Q: The target is a Nipsnap family protein from Pseudomonadota: MNSTVEVLVYRLKPGEGAAFHDIMERISIPLHRSHGMRVIAFGRSVSDPDAYHLVRAYESVEHMTASQDAFYASADWRSGPREAIVARIESSLRSVLAMPEEALAALERATG

The starting antibody Fv, numbered sequentially along each chain, is: VH: EVQLVESGGGLVQPGGSLRLSCAASGYTISDAYMHWVRQAPGKGLEWVGMISPKDGRIRFNPNFKDRFTISADTSKNTAYLQMNSLRAEDTAVYYCATTLDIFNPFRYWGQGTLVTVSS VL: DIQMTQSPSSLSASVGDRVTITCKSSQSLFFQELYENLLAWYQQKPGKAPKLLIYWASNLESGVPSRFSGSGSGTDFTLTISSLQPEDFATYYCQQNFQHPRTFGQGTKVEIK

The two are predicted to dock like this:
């Protein structure tokens, strides 16, 4: 069975990696999960402390679109971490792929 | 009140060099990004590049990366555009403009400084 | 690079007319984290720097008259002037701030008929 996986990489403002990770870990990721989103992995790049990855999984591209639209339009996001998160991002790159559920589950356990 | 003032424009011969300055007031340039945008006579706007004065990181429009350099002096709250090997097509009004992050448009612009490259 | 195409290149209109200018990007400008389209509109008069009118596709900049409005999403955007005034005769530019290099449309000159 294949799941739809989004790999998102942010380029952050210089020197913001640690603060960004704190917001992600304490606020944004718990908020994702409270809204039913499956977060596979998140963190600072080993090779660049101001590059940041977020890996999220969905049942389909249609499910991904609907879930993200609902989440980012929500009051919880807009009145919560949105401003702090967006203020630290310089750019983002996004790739969407299909991945076997076994591989996703293993990655999720390893990064979890 | 945020203000940006460009200076250093003028007449220069092809192959010459010129340094433009953008003096900022009403905010600290290391809290934001400084951009250069140019406009050839009768033409549209073209983004030249930007600097993050906090750490010196630069992004250029690929058309300019080998001839132009962007720098900043945070102690003077000023950014610079160094232009080398100037060509006739570099004749333009050069503006500086500032953003707090990459997602915001250019809210504050300088008045522009004219660079004329002519024999 | 994201290419921005404005239409028309120029138009003639009378005071009081409704004016519509379109801007098309070569890729989507929607930024999900902000939940906004990263498209701006500027007005420029001869000898002056551009002036921001609309940010994030539809948000009116402070101090800009309410006759200006922006709409659209994804790749297709519109600037509307509901009732043209004498001071609105100018050149208008769209600009994407989704990625570097930041790119502008070629401009639309609005002239007195």
């Amino acid at each position: 069975m294949n799941s739809t996986v989004e790999v998102l990489v942010y380029r952050l403002k210089p020197g913001e990696g640690a603060a960004f990770h704190d917001i992600m870990e304490r606020i944004s990721i718990p908020l994702h999960r409270s809204h039913g989103m499956r977060v596979i992995a998140f963190g600072r790049s080993v090779s660049d402390p101001d590059a940041y990855h977020l890996v999220r999984a969905y049942e389909s591209v249609e499910h991904m679109t609907a879930s993200q639209d609902a989440f980012y339009a929500s009051a919880d996001w807009r009145s919560g971490p949105r401003e702090a998160i967006v203020a630290r991002i310089e750019s983002s790159l996004r790739s969407v792929l299909a991945m076997p559920e076994e591989a996703l589950a293993a990655l999720e356990r390893a990064t979890g | 009140e945020v203000q940006l003032v460009e200076s250093g424009g003028g007449l220069v011969q092809p192959g010459g060099s010129l340094r433009l300055s953008c003096a900022a007031s009403g905010y600290t340039i290391s809290d934001a990004y400084m951009h250069w945008v140019r406009q050839a006579p009768g033409k549209g706007l073209e983004w030249v590049g930007m600097i993050s004065p906090k750490d010196g990181r630069i992004r250029f429009n690929p058309n300019f990366k080998d001839r132009f350099t962007i720098s900043a002096d945070t102690s003077k709250n000023t950014a610079y555009l160094q232009m080398n090997s100037l060509r006739a097509e570099d004749t333009a009004v050069y503006y500086c403009a500032t953003t707090l992050d990459i997602f915001n448009p250019f809210r504050y612009w300088g008045q522009g400084t004219l660079v004329t490259v002519s024999s | 690079d994201i290419q921005m195409t404005q239409s028309p290149s120029s138009l003639s209109a009378s005071v009081g007319d409704r004016v519509t200018i379109t801007c098309k990007s070569s890729q989507s400008l929607f930024f999900q984290e902000l939940y906004e389209n990263l498209l701006a509109w500027y007005q420029q008069k001869p000898g002056k720097a551009p002036k921001l009118l609309i940010y994030w596709a539809s948000n009116l900049e402070s101090g800009v008259p309410s006759r200006f409005s922006g709409s659209g999403s994804g790749t297709d955007f519109t600037l509307t002037i509901s009732s043209l005034q004498p001071e609105d005769f100018a050149t208008y530019y769209c600009q994407q701030n989704f990625q570097h290099p930041r790119t502008f449309g070629q401009g639309t000159k609005v002239e007195i008929k």

A: Every structure here is computed, and every change in binding is a prediction rather than a measurement.

Q: What happens with VH Tyr33Arg and VH Phe103Val?

A: VH Tyr33, in CDR-H1, lies against the target's Lys13 and Glu90, hydrogen-bonding to the latter. VH Phe103, in CDR-H3, covers the target's Val86 and Ile89. The mutant is a poorer predicted binder and is dropped. The arginine forms a salt bridge with Glu90, but the valine reaches only Val86, so lost hydrophobic contact may contribute.

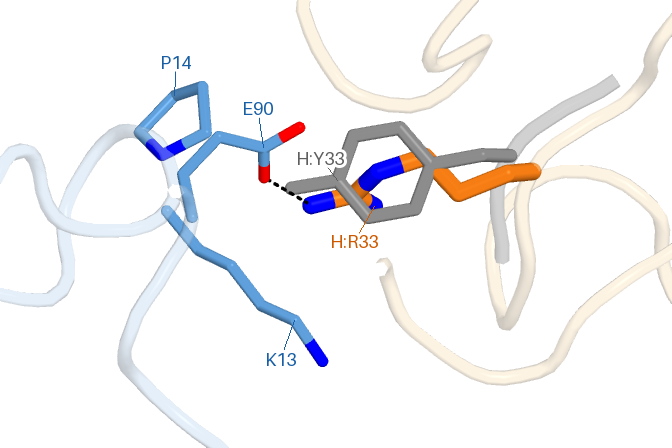
VH Tyr33Arg beside target Lys13, Pro14 and Glu90, with the old side chain gray, the new one orange and target residues blue. Here and below, any dashes link polar atoms that lie close in one sampled model; the text goes by what most predictions agree on, which may be fewer bonds.

Q: And VH Tyr33Val with VL Leu34Ile?

A: Besides replacing that same tyrosine, this changes a CDR-L1 leucine that touches the target's Arg82 and Val86 and makes a backbone hydrogen bond to Arg82. Computed binding goes down sharply, so the starting design stays. No reliable pose emerges, and this pair alone cannot separate the two effects.

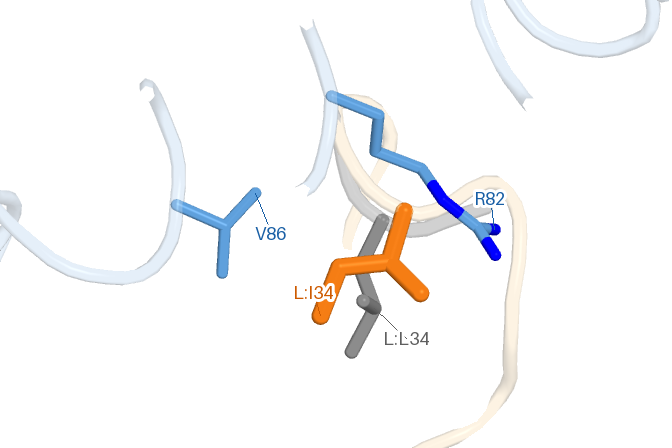
VL Leu34Ile with target Arg82 and Val86.

Q: How about VH Arg57Val with VL Phe31Arg?

A: VH Arg57, in CDR-H2, rests on the target's Pro14, near the similarly charged Arg11. VL Phe31 sits on the target's Val86 and Ile89. The mutant is expected to be a much weaker binder and is discarded. Its placement is uncertain, but a charge probably suits that hydrophobic patch less than a ring does.

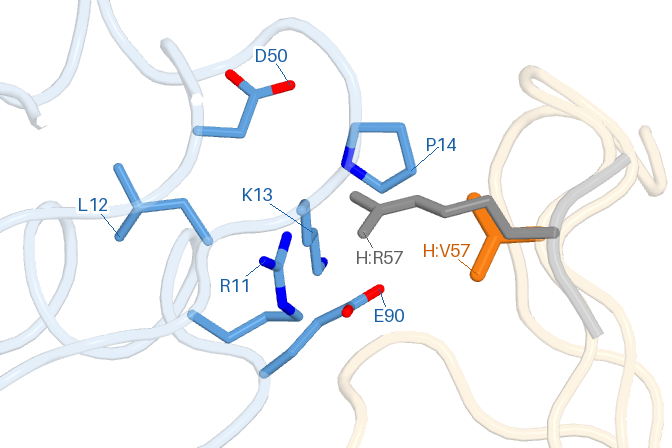
VH Arg57Val overlaid on the earlier pose, near target Arg11, Lys13, Pro14 and Glu90.

Q: What about VH Tyr33Trp with VH Asp55Ile?

A: The tyrosine contacts the target's Lys13 and Glu90, and the CDR-H2 aspartate touches its Pro14. The mutant is predicted to bind more weakly and is not kept. Tryptophan might crowd the site, though there is no trustworthy pose to confirm it.

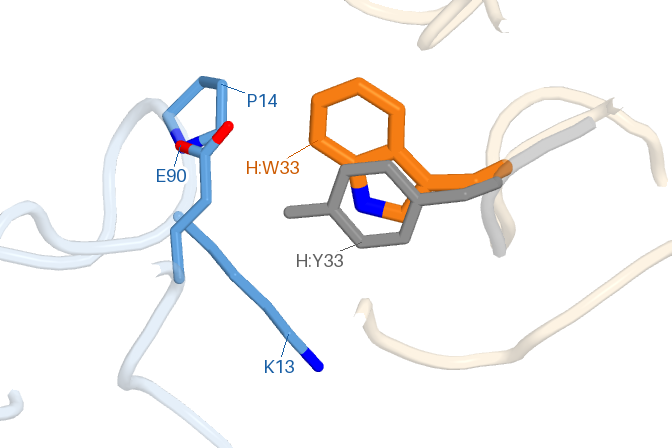
VH Tyr33Trp with target Lys13, Pro14 and Glu90.

Q: Suppose VH Asp55Ile is paired with VH Ser52Val?

A: VH Asp55 leans on the target's Pro14, which VH Ser52 only grazes. The modelled interface deteriorates, leaving the starting design in place. The isoleucine still meets Pro14 and the valine finds no lasting partner, so the contacts offer little explanation.

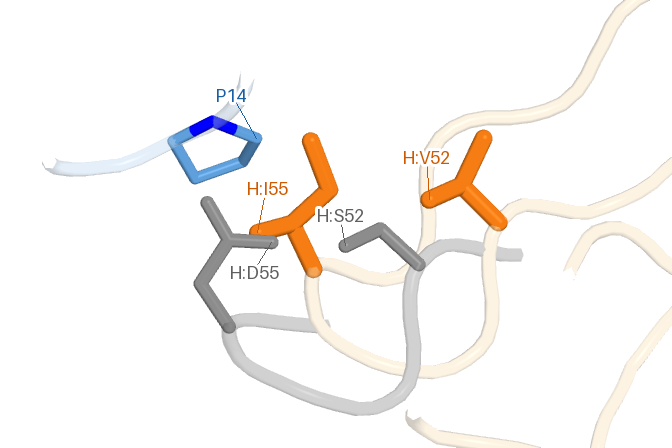
VH Asp55Ile and VH Ser52Val beside target Pro14.

Q: What does VH Tyr33Val do alone?

A: It removes the ring that lies on the target's Lys13 and hydrogen-bonds to its Glu90. This mutant is predicted to bind far more tightly and becomes the working design. The valine itself makes no consistent target contact. Elsewhere, VH Arg57 now touches the target's Lys13 despite their like charges, VL Glu33 shifts its packing from the target's Tyr72 to Trp77, and VL Leu34 loses its hydrogen bond. A smaller side chain may let the loops settle differently. The result also points to VL Leu34Ile as the liability in the earlier pairing.

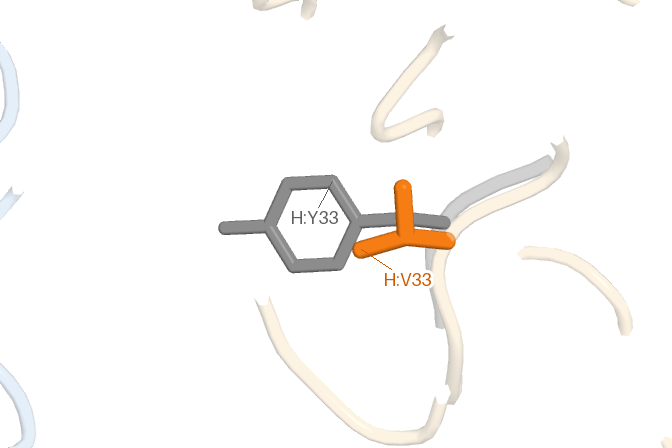
VH Tyr33Val, with the old binder overlaid on the new pose and no target residue near enough to draw.

Q: From there, what about VH Phe103Ile with VL Tyr35Asp?

A: VH Phe103 now touches the target's Val86, while VL Tyr35 lies along a target helix at Asp69 and Tyr72. Computed binding falls steeply, and the working design is unchanged. No dependable pose results. Both mutants that replace VH Phe103 fare worse, hinting that its ring matters, though neither isolates it.

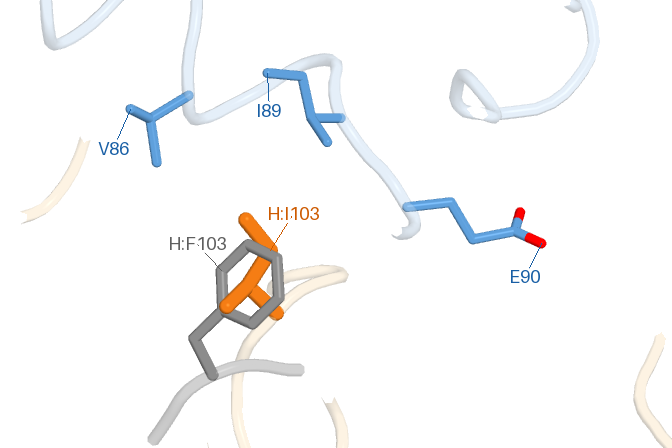
VH Phe103Ile with target Val86, Ile89 and Glu90.

Q: And VL Phe98Thr?

A: This CDR-L3 phenylalanine just brushes Ser92 on a target strand. The mutant is a far poorer predicted binder and is set aside. It has no well-defined pose, and so slight a contact does not explain the loss. Perhaps the ring supports the neighboring binder loops.

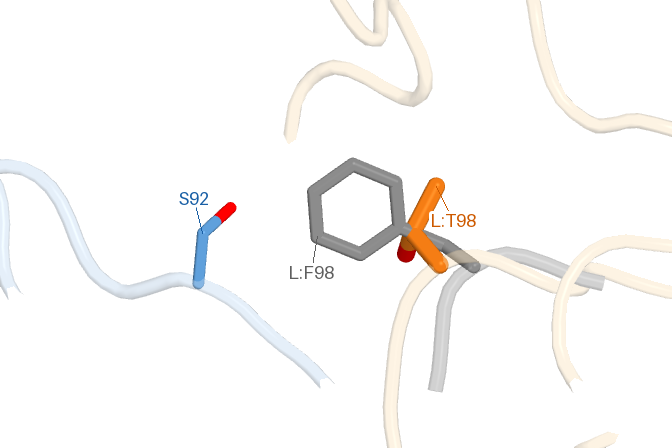
VL Phe98Thr beside target Ser92.

Q: What comes of VL Gln32Pro with VL Tyr35Asp?

A: Both original CDR-L1 residues touch the target's Tyr72, and VL Tyr35 also meets its Asp69. The modelled interface improves, and both mutations enter the working design. The proline contacts the target's Tyr72 and Arg94, the aspartate forms a salt bridge with its Arg78, and VL Glu33 returns to Tyr72. Proline may steady the loop while aspartate adds a favorable charge pair, but their contributions are not separated.

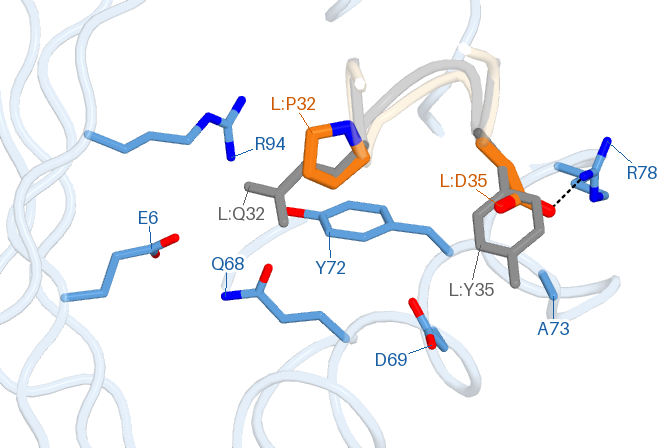
VL Gln32Pro and VL Tyr35Asp among target residues including Asp69, Tyr72, Arg78 and Arg94.

Q: What does VH Arg57Ile do?

A: The arginine lies against the target's Lys13 and Pro14, putting two positive charges close together. The mutant is predicted to bind much more weakly and is not carried forward. With no reliable pose, the cause is unclear. Removing the apparent repulsion is not enough in this setting.

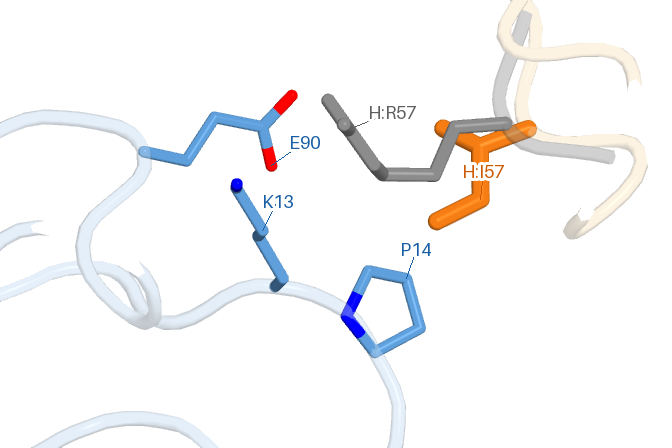
VH Arg57Ile overlaid on the earlier pose, with target Lys13, Pro14 and Glu90.

Q: How about VH Asp55Glu with VL His100Phe?

A: Neither the aspartate nor the CDR-L3 histidine keeps a regular target contact in the working design. Computed binding drops a long way, so both are retained. The mutant's placement is uncertain, and no lost contact at these positions accounts for the result.

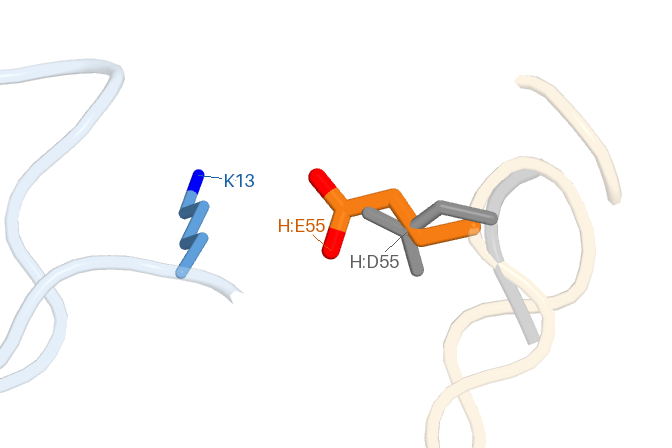
VH Asp55Glu overlaid on the earlier pose, near target Lys13.

Q: And VH Asp55Glu with VL Asp35Tyr?

A: VH Asp55 has no stable partner, whereas VL Asp35 pairs with the target's Arg78. The mutant is expected to be a far weaker binder and is dropped. The glutamate gains a salt bridge to the target's Lys13, and the restored tyrosine trades the Arg78 bridge for contact with the target's Asp69 and Ala73. These contacts do not settle the cause, although both mutants carrying VH Glu55 do poorly.

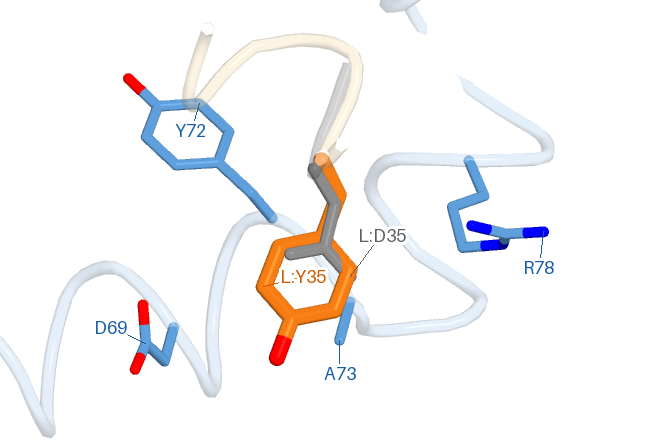
VL Asp35Tyr with target Asp69, Tyr72, Ala73 and Arg78.

Q: What about VL Glu33Asp with VL Leu34Phe?

A: VL Glu33 lies against the target's Tyr10, Tyr72 and Trp77, with a hydrogen bond to Tyr10, a backbone hydrogen bond to Trp77 and a salt bridge to Arg94. VL Leu34 touches the target's Val86. The modelled interface deteriorates badly, and the working design stands. No convincing pose appears. Aspartate may be too short for that network, or phenylalanine too bulky beside Val86.

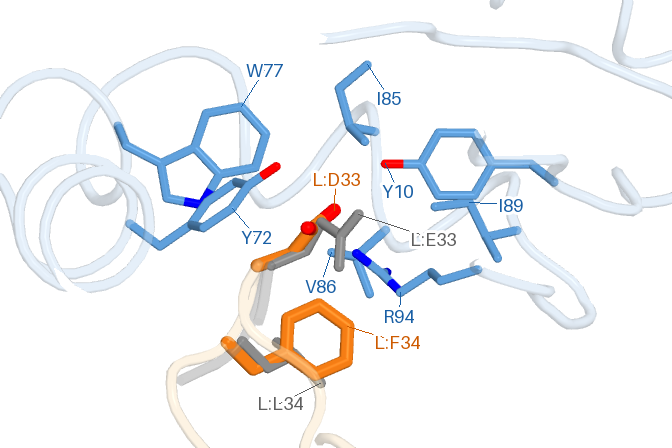
VL Glu33Asp and VL Leu34Phe overlaid on the earlier pose, near target Tyr10, Tyr72, Trp77, Val86 and Arg94.

Q: What happens when VH Arg57Ile is combined with VL Asp35Tyr?

A: The arginine rests on the target's Lys13 and Pro14, and the aspartate bridges to its Arg78. The mutant is a better predicted binder and becomes the working design. The isoleucine keeps both contacts without the positive charge, while the tyrosine meets the target's Asp69 and Ala73. VH Asp55 gains a salt bridge to the target's Lys13, and VH Phe103 reaches its Glu90. Since VH Arg57Ile alone loses ground, its effect seems to depend on VL Tyr35, perhaps because the tyrosine favors a seating in which the isoleucine fits.

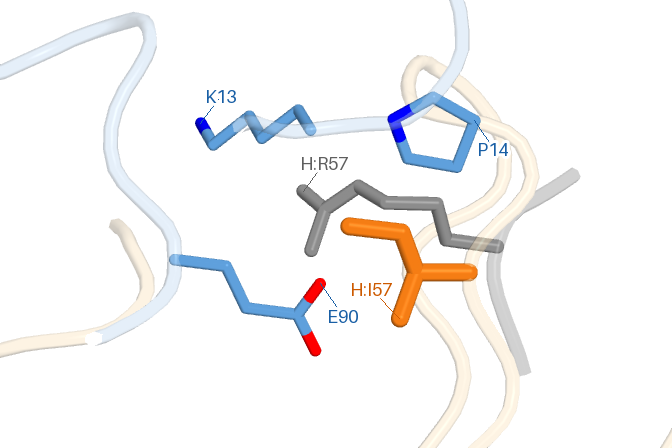
VH Arg57Ile with target Lys13, Pro14 and Glu90.

Q: Which design is best overall?

A: That one, which differs from the start by VH Tyr33Val, VH Arg57Ile and VL Gln32Pro. It has a confidently modelled interface and is predicted to bind far more tightly than the starting design: VH: EVQLVESGGGLVQPGGSLRLSCAASGYTISDAVMHWVRQAPGKGLEWVGMISPKDGIIRFNPNFKDRFTISADTSKNTAYLQMNSLRAEDTAVYYCATTLDIFNPFRYWGQGTLVTVSS VL: DIQMTQSPSSLSASVGDRVTITCKSSQSLFFPELYENLLAWYQQKPGKAPKLLIYWASNLESGVPSRFSGSGSGTDFTLTISSLQPEDFATYYCQQNFQHPRTFGQGTKVEIK

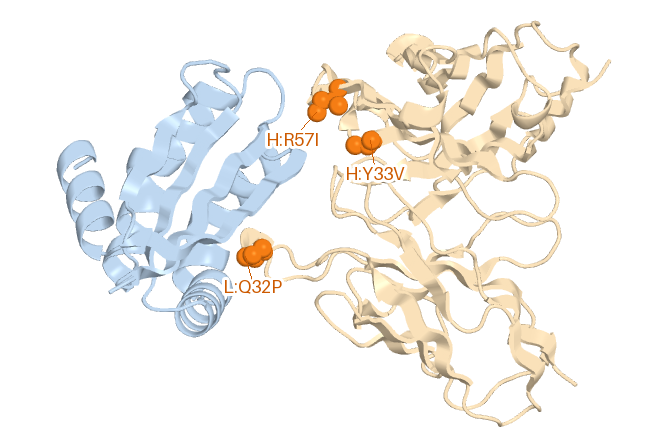
The final complex, with the target pale blue, the binder pale orange and side chains that differ from the start as orange spheres.

Q: What does this target want from a binder?

A: The predictions favor hydrophobic cover for the target's Val86 and Ile89, supplied by the rings of VH Phe103 and VL Phe31, with VL Leu34 also on Val86. They favor complementary charges too: VH Asp55 and VH Asp101 for the target's Lys13, VH Arg59 for its Glu90, and VL Glu33 for its Arg94. That glutamate also ties together the target's Tyr10, Tyr72 and Trp77, with VL Pro32 alongside on Tyr72.

At VH position 33, a small valine is favored over tyrosine. Isoleucine at VH 57 is favored only in combination with VL Tyr35.

The predictions argue against shrinking VL Phe98, despite its minimal contact, and against isoleucine at VL 34. More tentatively, because these mutations appear only in pairs, they discourage replacing VH Phe103 or VH Asp55, putting a charge at VL 31, or shortening VL Glu33.